# Substitutions in a minibinder designed against a Streptomyces SUKH-3 domain-containing protein

Target, a SUKH-3 domain-containing protein from Streptomyces (possibly a single domain of it): MDQAWIDATATSLRKTGVIEETLRAGGWTPGRRVPTDGWRERLEETGLVRMHEAAEAFLAEFGGLDVWLSGPGITCAKTSFHFDPDKLIGEEDRFAAWSAEIGRALFPIGELDHGRFFLGIDENSEIYLVETWLAAFGPAQDALEKLILGIAPEHIETAG

Starting minibinder: RRVTARRRRRELYKEAFDLALEEMIARGLAERTSDEPDGRSYTIRDGDEEELLRAVDRYLEELL

Here is the predicted structure of the unmutated complex.
């Protein structure tokens, strides 16, 4: 897949307003803010993860969104995503282990493709698929675009 | 404990999802979109996603 073609296609689709339209269909509006204290209390119960400022900000705006997507994307299929840290209760140790491996604190934020993949966010607002392997979407704005347009994240090679 | 049991249930769910995807592909209701083995490489028509999720539930019941 030619990166120049990917970039041009994403730019063309971005101009249509599809990213905002998709977010709105999932429940987003400008200025959206939802409570985050409940997620903080429940997820931090084990002491293994911490809702850092980036996680709080992301979840205050996007937490609770449930976006249903299907069909072909730019480099991969478009798949549904849901931002709900409660879906990741019981996975805190996996997030803590990855945090130690990469030197960045990860906090669970939701699921991709109806629970096939877990999503996390680091202290710099970068979003990841967090499995027995790790892949990066990049900064949250770019990550939302990639999820909506169907662009695959970059696998992170580790020593481990 | 509860953390371990929850993780095991999630692992079974992911296995059920793979089985359901293979069924949907075999039925012509989904199509693999790349050579990547990770399972994100499929398409499904609007409206068939609910059929996929019903199949996941069926396979999950069999695995539990």
């Amino acid at each position: 897949m030619d990166q120049a073609w990917i970039d041009a296609t994403a730019t063309s689709l971005r101009k249509t307003g599809v990213i905002e339209e998709t977010l709105r269909a999932g429940g987003w509006t400008p200025g959206r803010r939802v409570p985050t204290d409940g997620w903080r209390e429940r997820l931090e119960e084990t002491g293994l993860v911490r809702m850092h400022e980036a996680a709080e900000a992301f979840l205050a705006e996007f937490g609770g969104l449930d976006v249903w997507l299907s069909g072909p994307g730019i480099t991969c299929a478009k798949t549904s995503f849901h931002f709900d840290p409660d879906k990741l209760i019981g996975e805190e140790d996996r997030f803590a282990a990855w945090s130690a491996e990469i030197g960045r604190a990860l906090f669970p934020i939701g699921e991709l493709d109806h629970g096939r993949f877990f999503l996390g966010i680091d202290e710099n607002s970068e979003i990841y698929l967090v499995e027995t392997w790790l892949a990066a979407f990049g900064p949250a704005q770019d990550a939302l675009e990639k999820l909506i347009l169907g662009i695959a994240p970059e696998h992170i090679e580790t020593a481990g | 404990r509860r953390v371990t049991a929850r993780r095991r249930r999630r692992e079974l769910y992911k296995e059920a999802f793979d089985l359901a995807l293979e069924e949907m592909i075999a039925r012509g209701l989904a199509e693999r979109t790349s050579d990547e083995p990770d399972g994100r490489s499929y398409t499904i028509r609007d409206g068939d996603e609910e059929e996929l999720l019903r199949a996941v539930d069926r396979y999950l019941e069999e695995l539990l």

## The site

The binder meets the target with two helices and the loop between them. Helix 1 lies along target residues K87 to R94, which include the acidic E91 and D93, and continues past F118 to R116. The loop reaches target F117, D113 and G71, and helix 2 rests against target W68 and H114. Unless marked otherwise, residues numbered up to 64 belong to the binder and higher numbers to the target.

All structures and binding effects described here are computed, and none has been measured. Each mutant is built on, and compared with, the best design so far, called the baseline.

## Helix 1 and the connecting loop

R40→S comes out about level with the starting design in the prediction. In the binder's loop, serine touches target F117 as arginine did, which suggests that the long, charged side chain adds little. The baseline is unchanged.

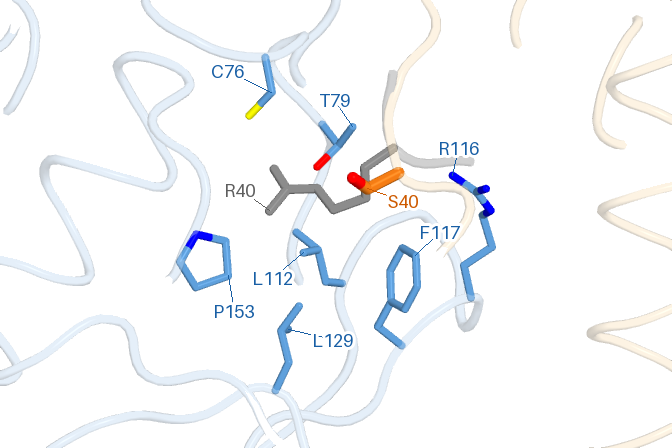
R40→S near target R116 and F117, with the old side chain in gray, the new one in orange and target residues in blue. Dashes in these pictures mark polar contacts in a single prediction; only those that persist from model to model count as bonds in the text.

R7→K + R10→G falls behind in the prediction, and no reliable binding pose emerges. In the baseline, R7 of helix 1 forms salt bridges with target E91 and D93. R10 also pairs with E91, hydrogen-bonds to the backbone of K87 and I89, and lies against L88 and F118. Glycine can supply none of these side-chain contacts and tends to weaken helices, although the two substitutions are not separated here.

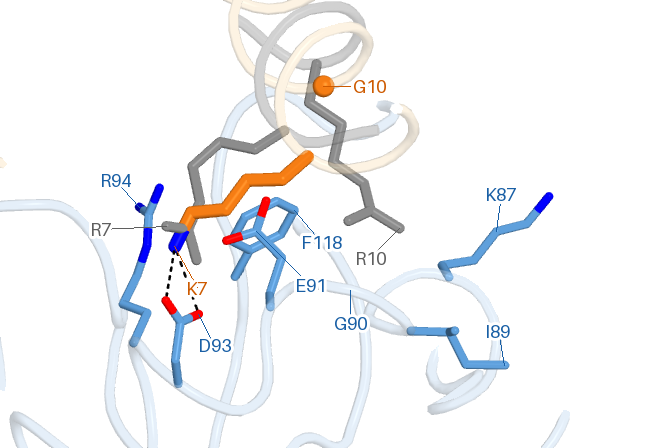
R7→K + R10→G, with target K87, I89, E91, D93 and F118.

With R40→G, the prediction puts the mutant far ahead. The side-chain contact with target F117 gives way to a hydrogen bond between the backbones of G40 and target A77. Since serine brought no gain, the benefit probably comes from glycine's particular backbone freedom, which may let the loop settle against the target. This mutant becomes the baseline.

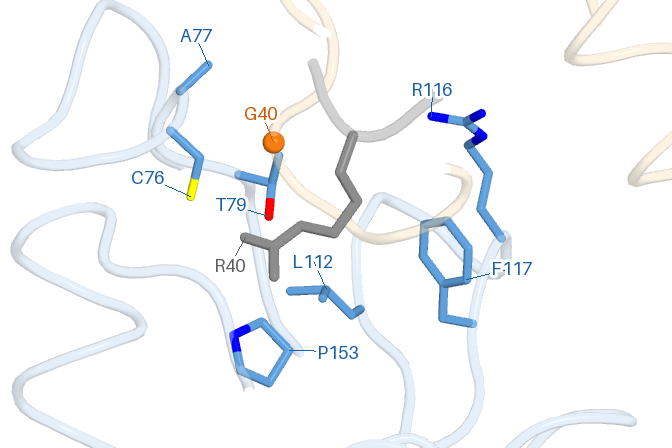
R40→G, with target C76, A77, R116 and F117.

F17→I + E49→K comes out far behind, with no dependable pose predicted. In the baseline, F17 of helix 1 rests on target R116, while E49 of helix 2 lies against W68 and H114 and hydrogen-bonds to S80 and H114. The mutant removes an aromatic face and reverses a charge at once, so either could be responsible.

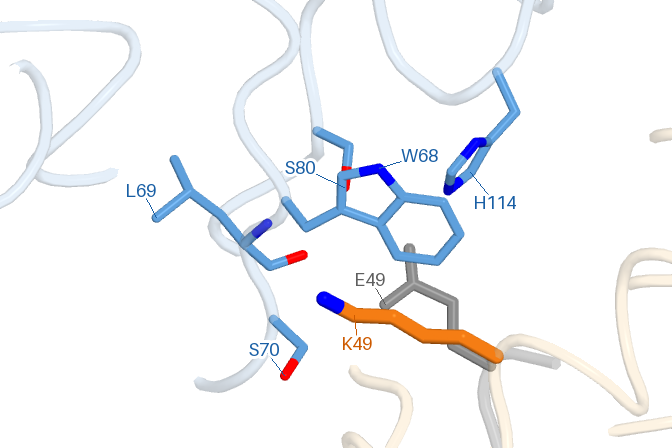
E49→K, with target W68, S70, S80 and H114.

The single substitution R9→Y lands far behind in the prediction. Neither residue makes a lasting target contact from this helix 1 position. Further along the helix, D18 loses its salt bridge with target R116, but the local contacts do not explain so large a setback.

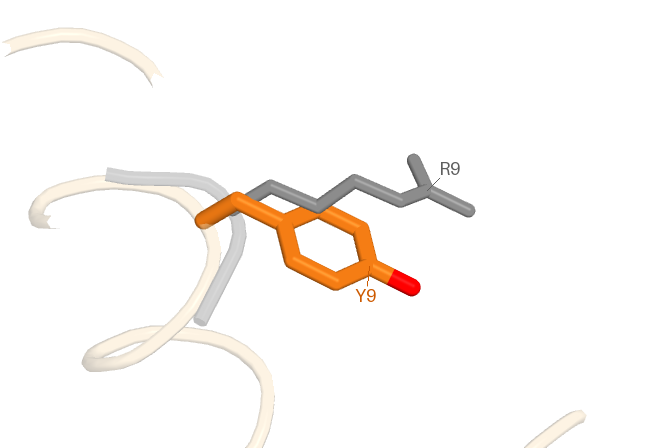
R9→Y, with no target residue near enough to be drawn.

For K14→R + S41→V, the predicted result is far behind the baseline. R14 keeps the salt bridge with target E131 but lacks the lysine's packing on R116 and its hydrogen bond to that residue's backbone. In the loop, V41 contacts C76, whereas serine only grazed R116. The binder shifts, gaining some hydrogen bonds but losing the one between G40 and A77. Keeping the charge at position 14 evidently does not ensure the same fit in this pair.

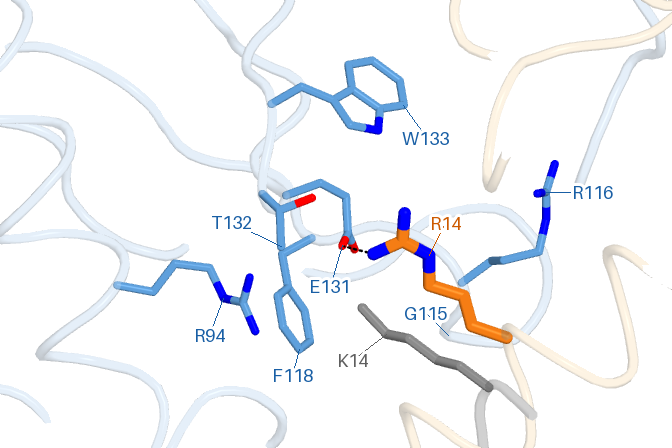
K14→R, with target R94, R116, F118 and E131.

R2→E + G40→F comes out behind in the prediction. Position 2, near the start of helix 1, has no stable target contact in either form. F40 trades the backbone bond to A77 for a nonpolar patch of target L112, F117, L129, A152 and P153. The binder moves, and although Y42 now bonds to A77, the D18–R116 salt bridge and the D46–S70 hydrogen bond are lost. Filling the patch from this position may cost more elsewhere than it gains.

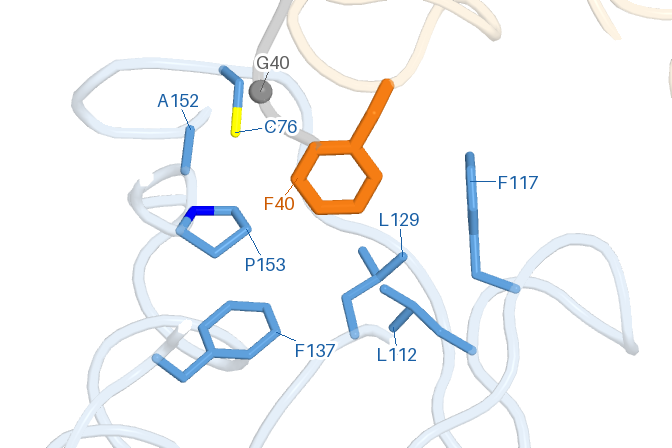
G40→F, with the old binder overlaid on the new pose, near target L112, F117, L129 and P153.

## The loop and helix 2

R6→K + D38→M comes out ahead in the prediction. On helix 1, lysine lies against target I89 as arginine did. In the loop, D38 touched only target W133, whereas M38 also reaches P153 and H155. A flexible, nonpolar side chain suits these ring-shaped residues better than a carboxylate does, making methionine the likelier contributor, though it is not tested alone. Both substitutions enter the baseline.

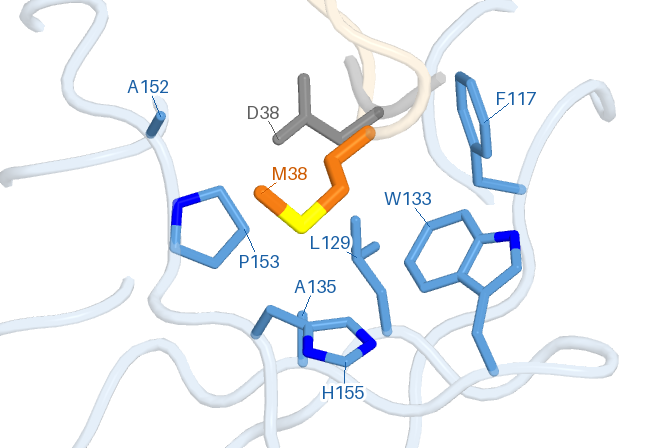
D38→M, with target F117, W133, P153 and H155.

The prediction places T33→S + L53→Q behind the new baseline. In the loop, S33 packs against target A77 and hydrogen-bonds to its backbone, where threonine made only a glancing contact, but G40 loses its own bond to A77. On helix 2, Q53 gives up the leucine's packing against W68 and H114. Losing nonpolar cover on these rings plausibly contributes to the decline.

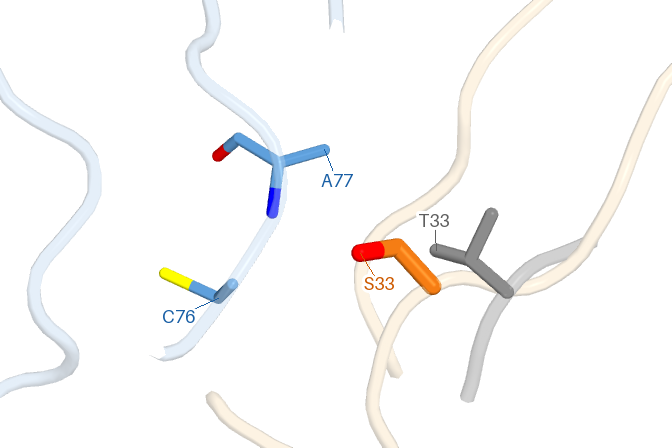
T33→S, with target C76 and A77.

D46→Q + E49→I, both on helix 2, moves ahead in the prediction. D46 hydrogen-bonded to target S70; Q46 bonds to S70 through its backbone and reaches the backbone of W68 with its longer side chain. I49 gives up the glutamate's hydrogen bonds to S80 and H114 but still packs against W68 and H114, and it no longer places a negative charge near target D113. Less repulsion and a better nonpolar fit may both help, and the pair is carried forward together.

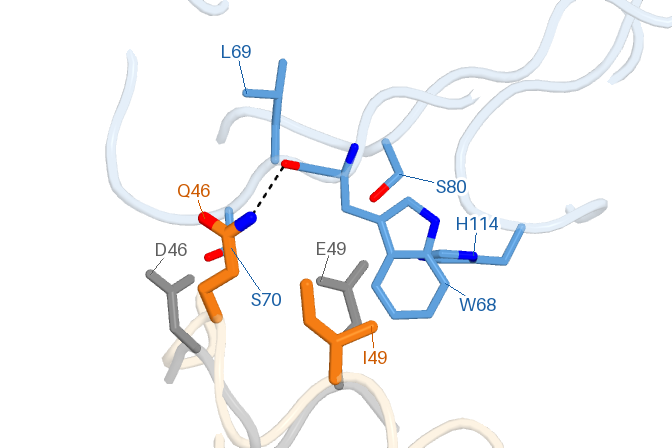
D46→Q + E49→I, with target W68, S70, S80 and H114.

## Loop position 39 and the flanking helices

R2→E + G39→K trails far behind in the prediction. Position 2 again stays clear of the target. G39 only brushed target C76 and F117, and K39 only brushes F117, while neighboring M38 loses H155. Replacing glycine may restrict the loop, but these small contact changes do not account for the size of the drop.

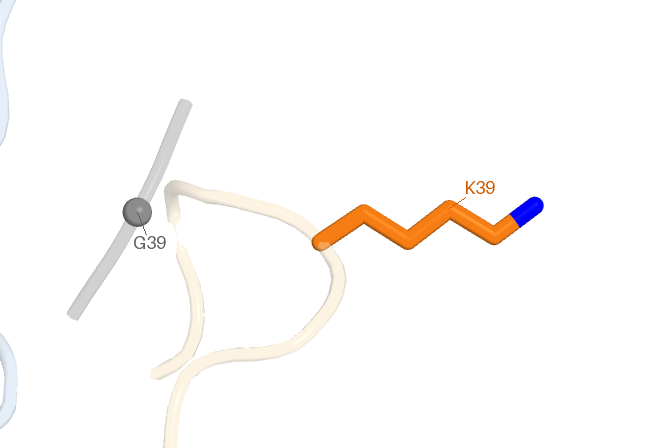
G39→K, with the old binder overlaid on the new pose and no target residue within drawing range.

V3→M + G39→K comes out behind in the prediction. On helix 1, M3 packs against target G90 and D93, which valine scarcely reached. The backbones of K39 and G40 now bond to target R116, G40 lets go of A77, and binder R32 comes close to the like-charged R116. The loop's rearrangement may outweigh the added packing.

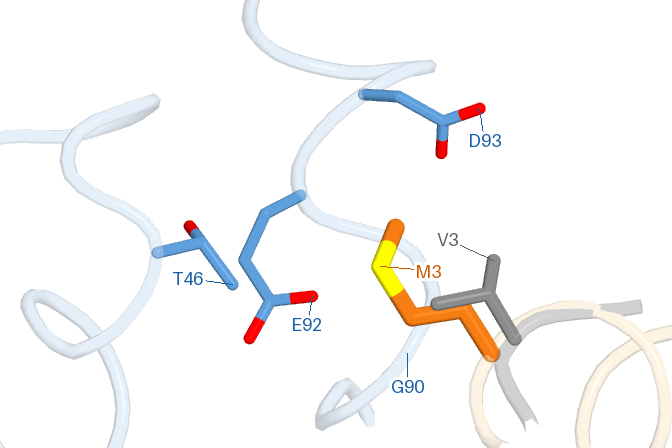
V3→M, with target G90, E92 and D93.

In the prediction, G39→K + E50→R finishes behind the baseline. On helix 2, R50 lies against target W68 as glutamate did. K39 and G40 again bond to R116 through their backbones, while G40 loses A77 and M38 loses both W133 and H155. The loop looks disturbed, but the lysine's share of the decline is uncertain because it never appears alone.

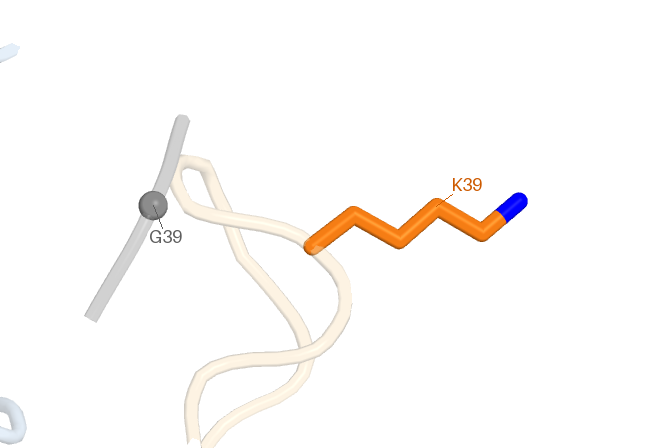
G39→K, shown with the old binder superimposed on the new pose and no target residue close enough to draw.

## Charged and aromatic contacts across the interface

R7→E + G40→R comes out far behind in the prediction. E7 loses the arginine's salt bridges with target E91 and D93, as expected of an acid facing other acids. Restoring R40 replaces the backbone bond to A77 with one to R116. The binder shifts, and R10 loses K87, L88 and I89. Arginine at position 40 has already fared much worse than glycine, so the charge reversal need not explain the whole loss.

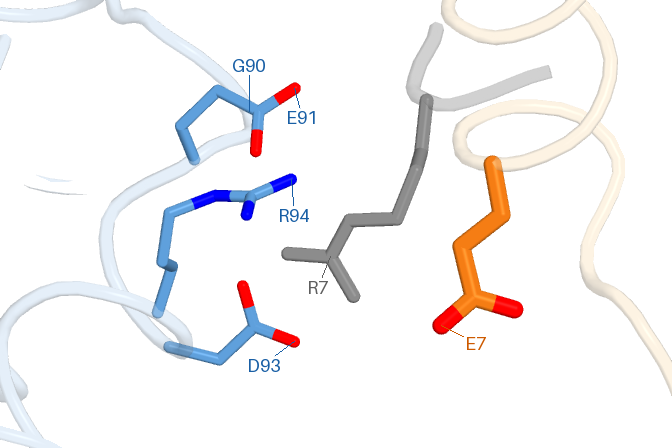
R7→E, with target G90, E91, D93 and R94.

R10→K + Q46→M is neither clearly ahead nor behind in the prediction, and the baseline stays. K10 keeps the hydrogen bond to the I89 backbone and the packing on E91 and F118, but loses K87, L88 and the E91 salt bridge. M46 retains the backbone bond to S70 and exchanges the hydrogen bond to W68 for packing on W68 and L69. The G40–A77 and D18–R116 links also disappear, so neither seems indispensable, although gains and losses may be cancelling.

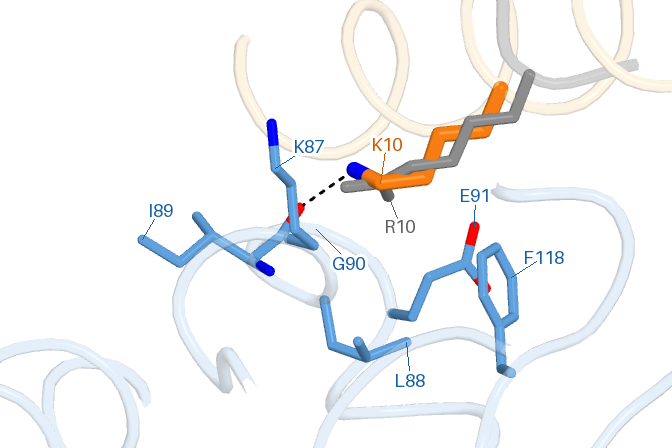
R10→K, with target K87, L88, I89, E91 and F118.

F17→H + L53→S drops far behind, and the prediction settles on no trustworthy pose. The baseline has F17 against target R116 and L53 against W68 and H114. Both replacements are smaller and more polar, which probably weakens a nonpolar contact on each helix.

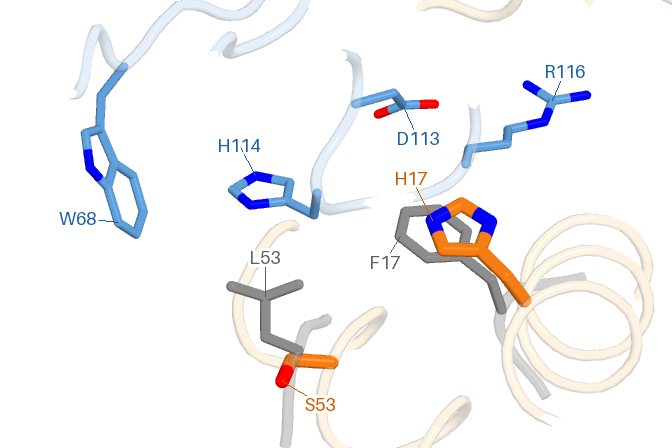
F17→H + L53→S, with target W68, D113, H114 and R116.

On its own, E50→R comes out behind in the prediction. Contact with target W68 persists, but three nearby interactions vanish: T43 with P72, the I44 backbone with S70, and Q46 with the W68 backbone. The arginine appears to unsettle the start of helix 2, and it could by itself account for the earlier decline of G39→K + E50→R.

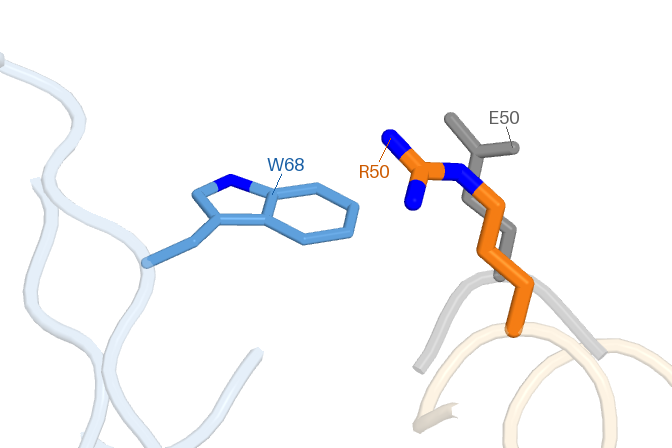
E50→R beside target W68.

R7→Y + F17→L is predicted to come out far behind. Y7 packs against target E91 and hydrogen-bonds to D93, but a neutral ring cannot replace the arginine's salt bridges. L17 still touches R116, without the aromatic face that can stack on a guanidinium group. R10 also loses K87, L88 and I89 and approaches the like-charged R94, suggesting that helix 1 sits less well.

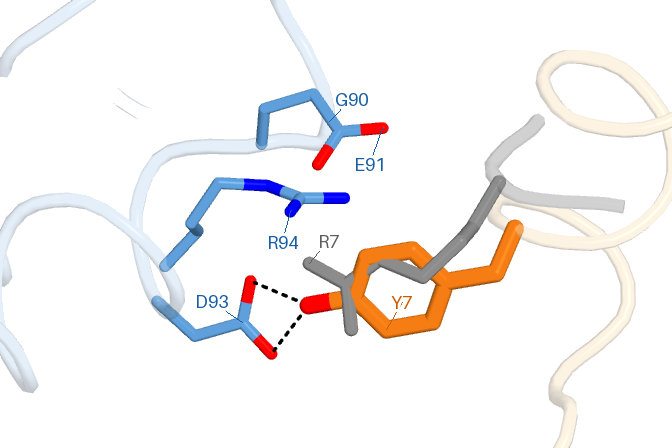
R7→Y, with target G90, E91, D93 and R94.

F17→R + Y42→V ends far behind in the prediction, without a convincing pose. In the baseline, F17 covers target R116, and Y42 in the loop both packs against and hydrogen-bonds to D113. Arginine would put a positive charge beside R116, and valine has neither the reach nor the hydroxyl of tyrosine. Either change could be damaging.

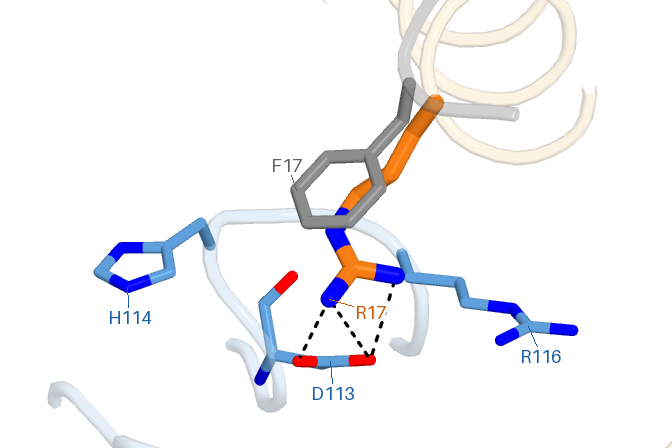
F17→R, with target D113, H114 and R116.

## What this target wants from a binder

The best design carries R6→K + D38→M + R40→G + D46→Q + E49→I. It comes out far ahead of the starting design in the prediction, and its interface is modelled with confidence.

Final minibinder: RRVTAKRRRRELYKEAFDLALEEMIARGLAERTSDEPMGGSYTIRQGDIEELLRAVDRYLEELL

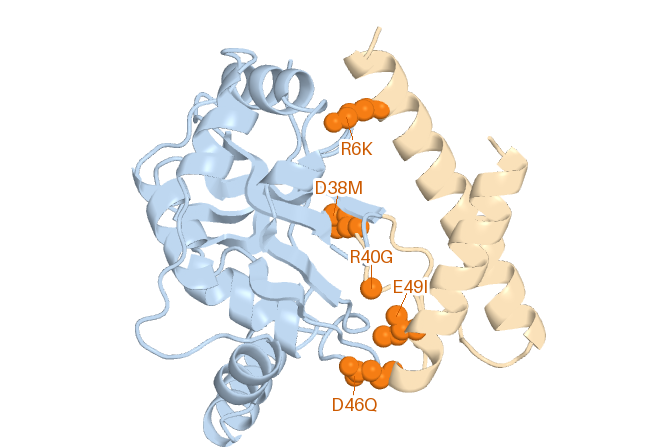
The final complex, with the target in pale blue, the binder in pale orange and side chains that differ from the start as orange spheres.

On helix 1, the predictions favor positive side chains facing the target's acids: R7 toward E91 and D93, R10 toward E91, and K14 toward E131. Lysine at position 10 appears tolerable, at least alongside M46. Y13 lies against target H114 and G115, while F17 and D18 meet R116 with a ring and an opposite charge. Every mutant replacing F17 falls far behind, although each carries a second substitution.

In the loop, the predictions most clearly favor glycine at position 40, next to target A77. They also support a flexible nonpolar residue at 38 against W133, P153 and H155, and keeping G39 and the Y42 contact with D113. On helix 2, they favor nonpolar side chains at 49 and 53 against W68 and H114, with an uncharged glutamine, or possibly methionine, at 46.

The clearest substitutions to avoid are R9→Y and E50→R, each predicted to be harmful alone. Paired substitutions also argue against removing the charge at 7, making 53 polar, or placing bulk at 39 or 40. Extra contacts do not appear to help when they displace those the binder already makes.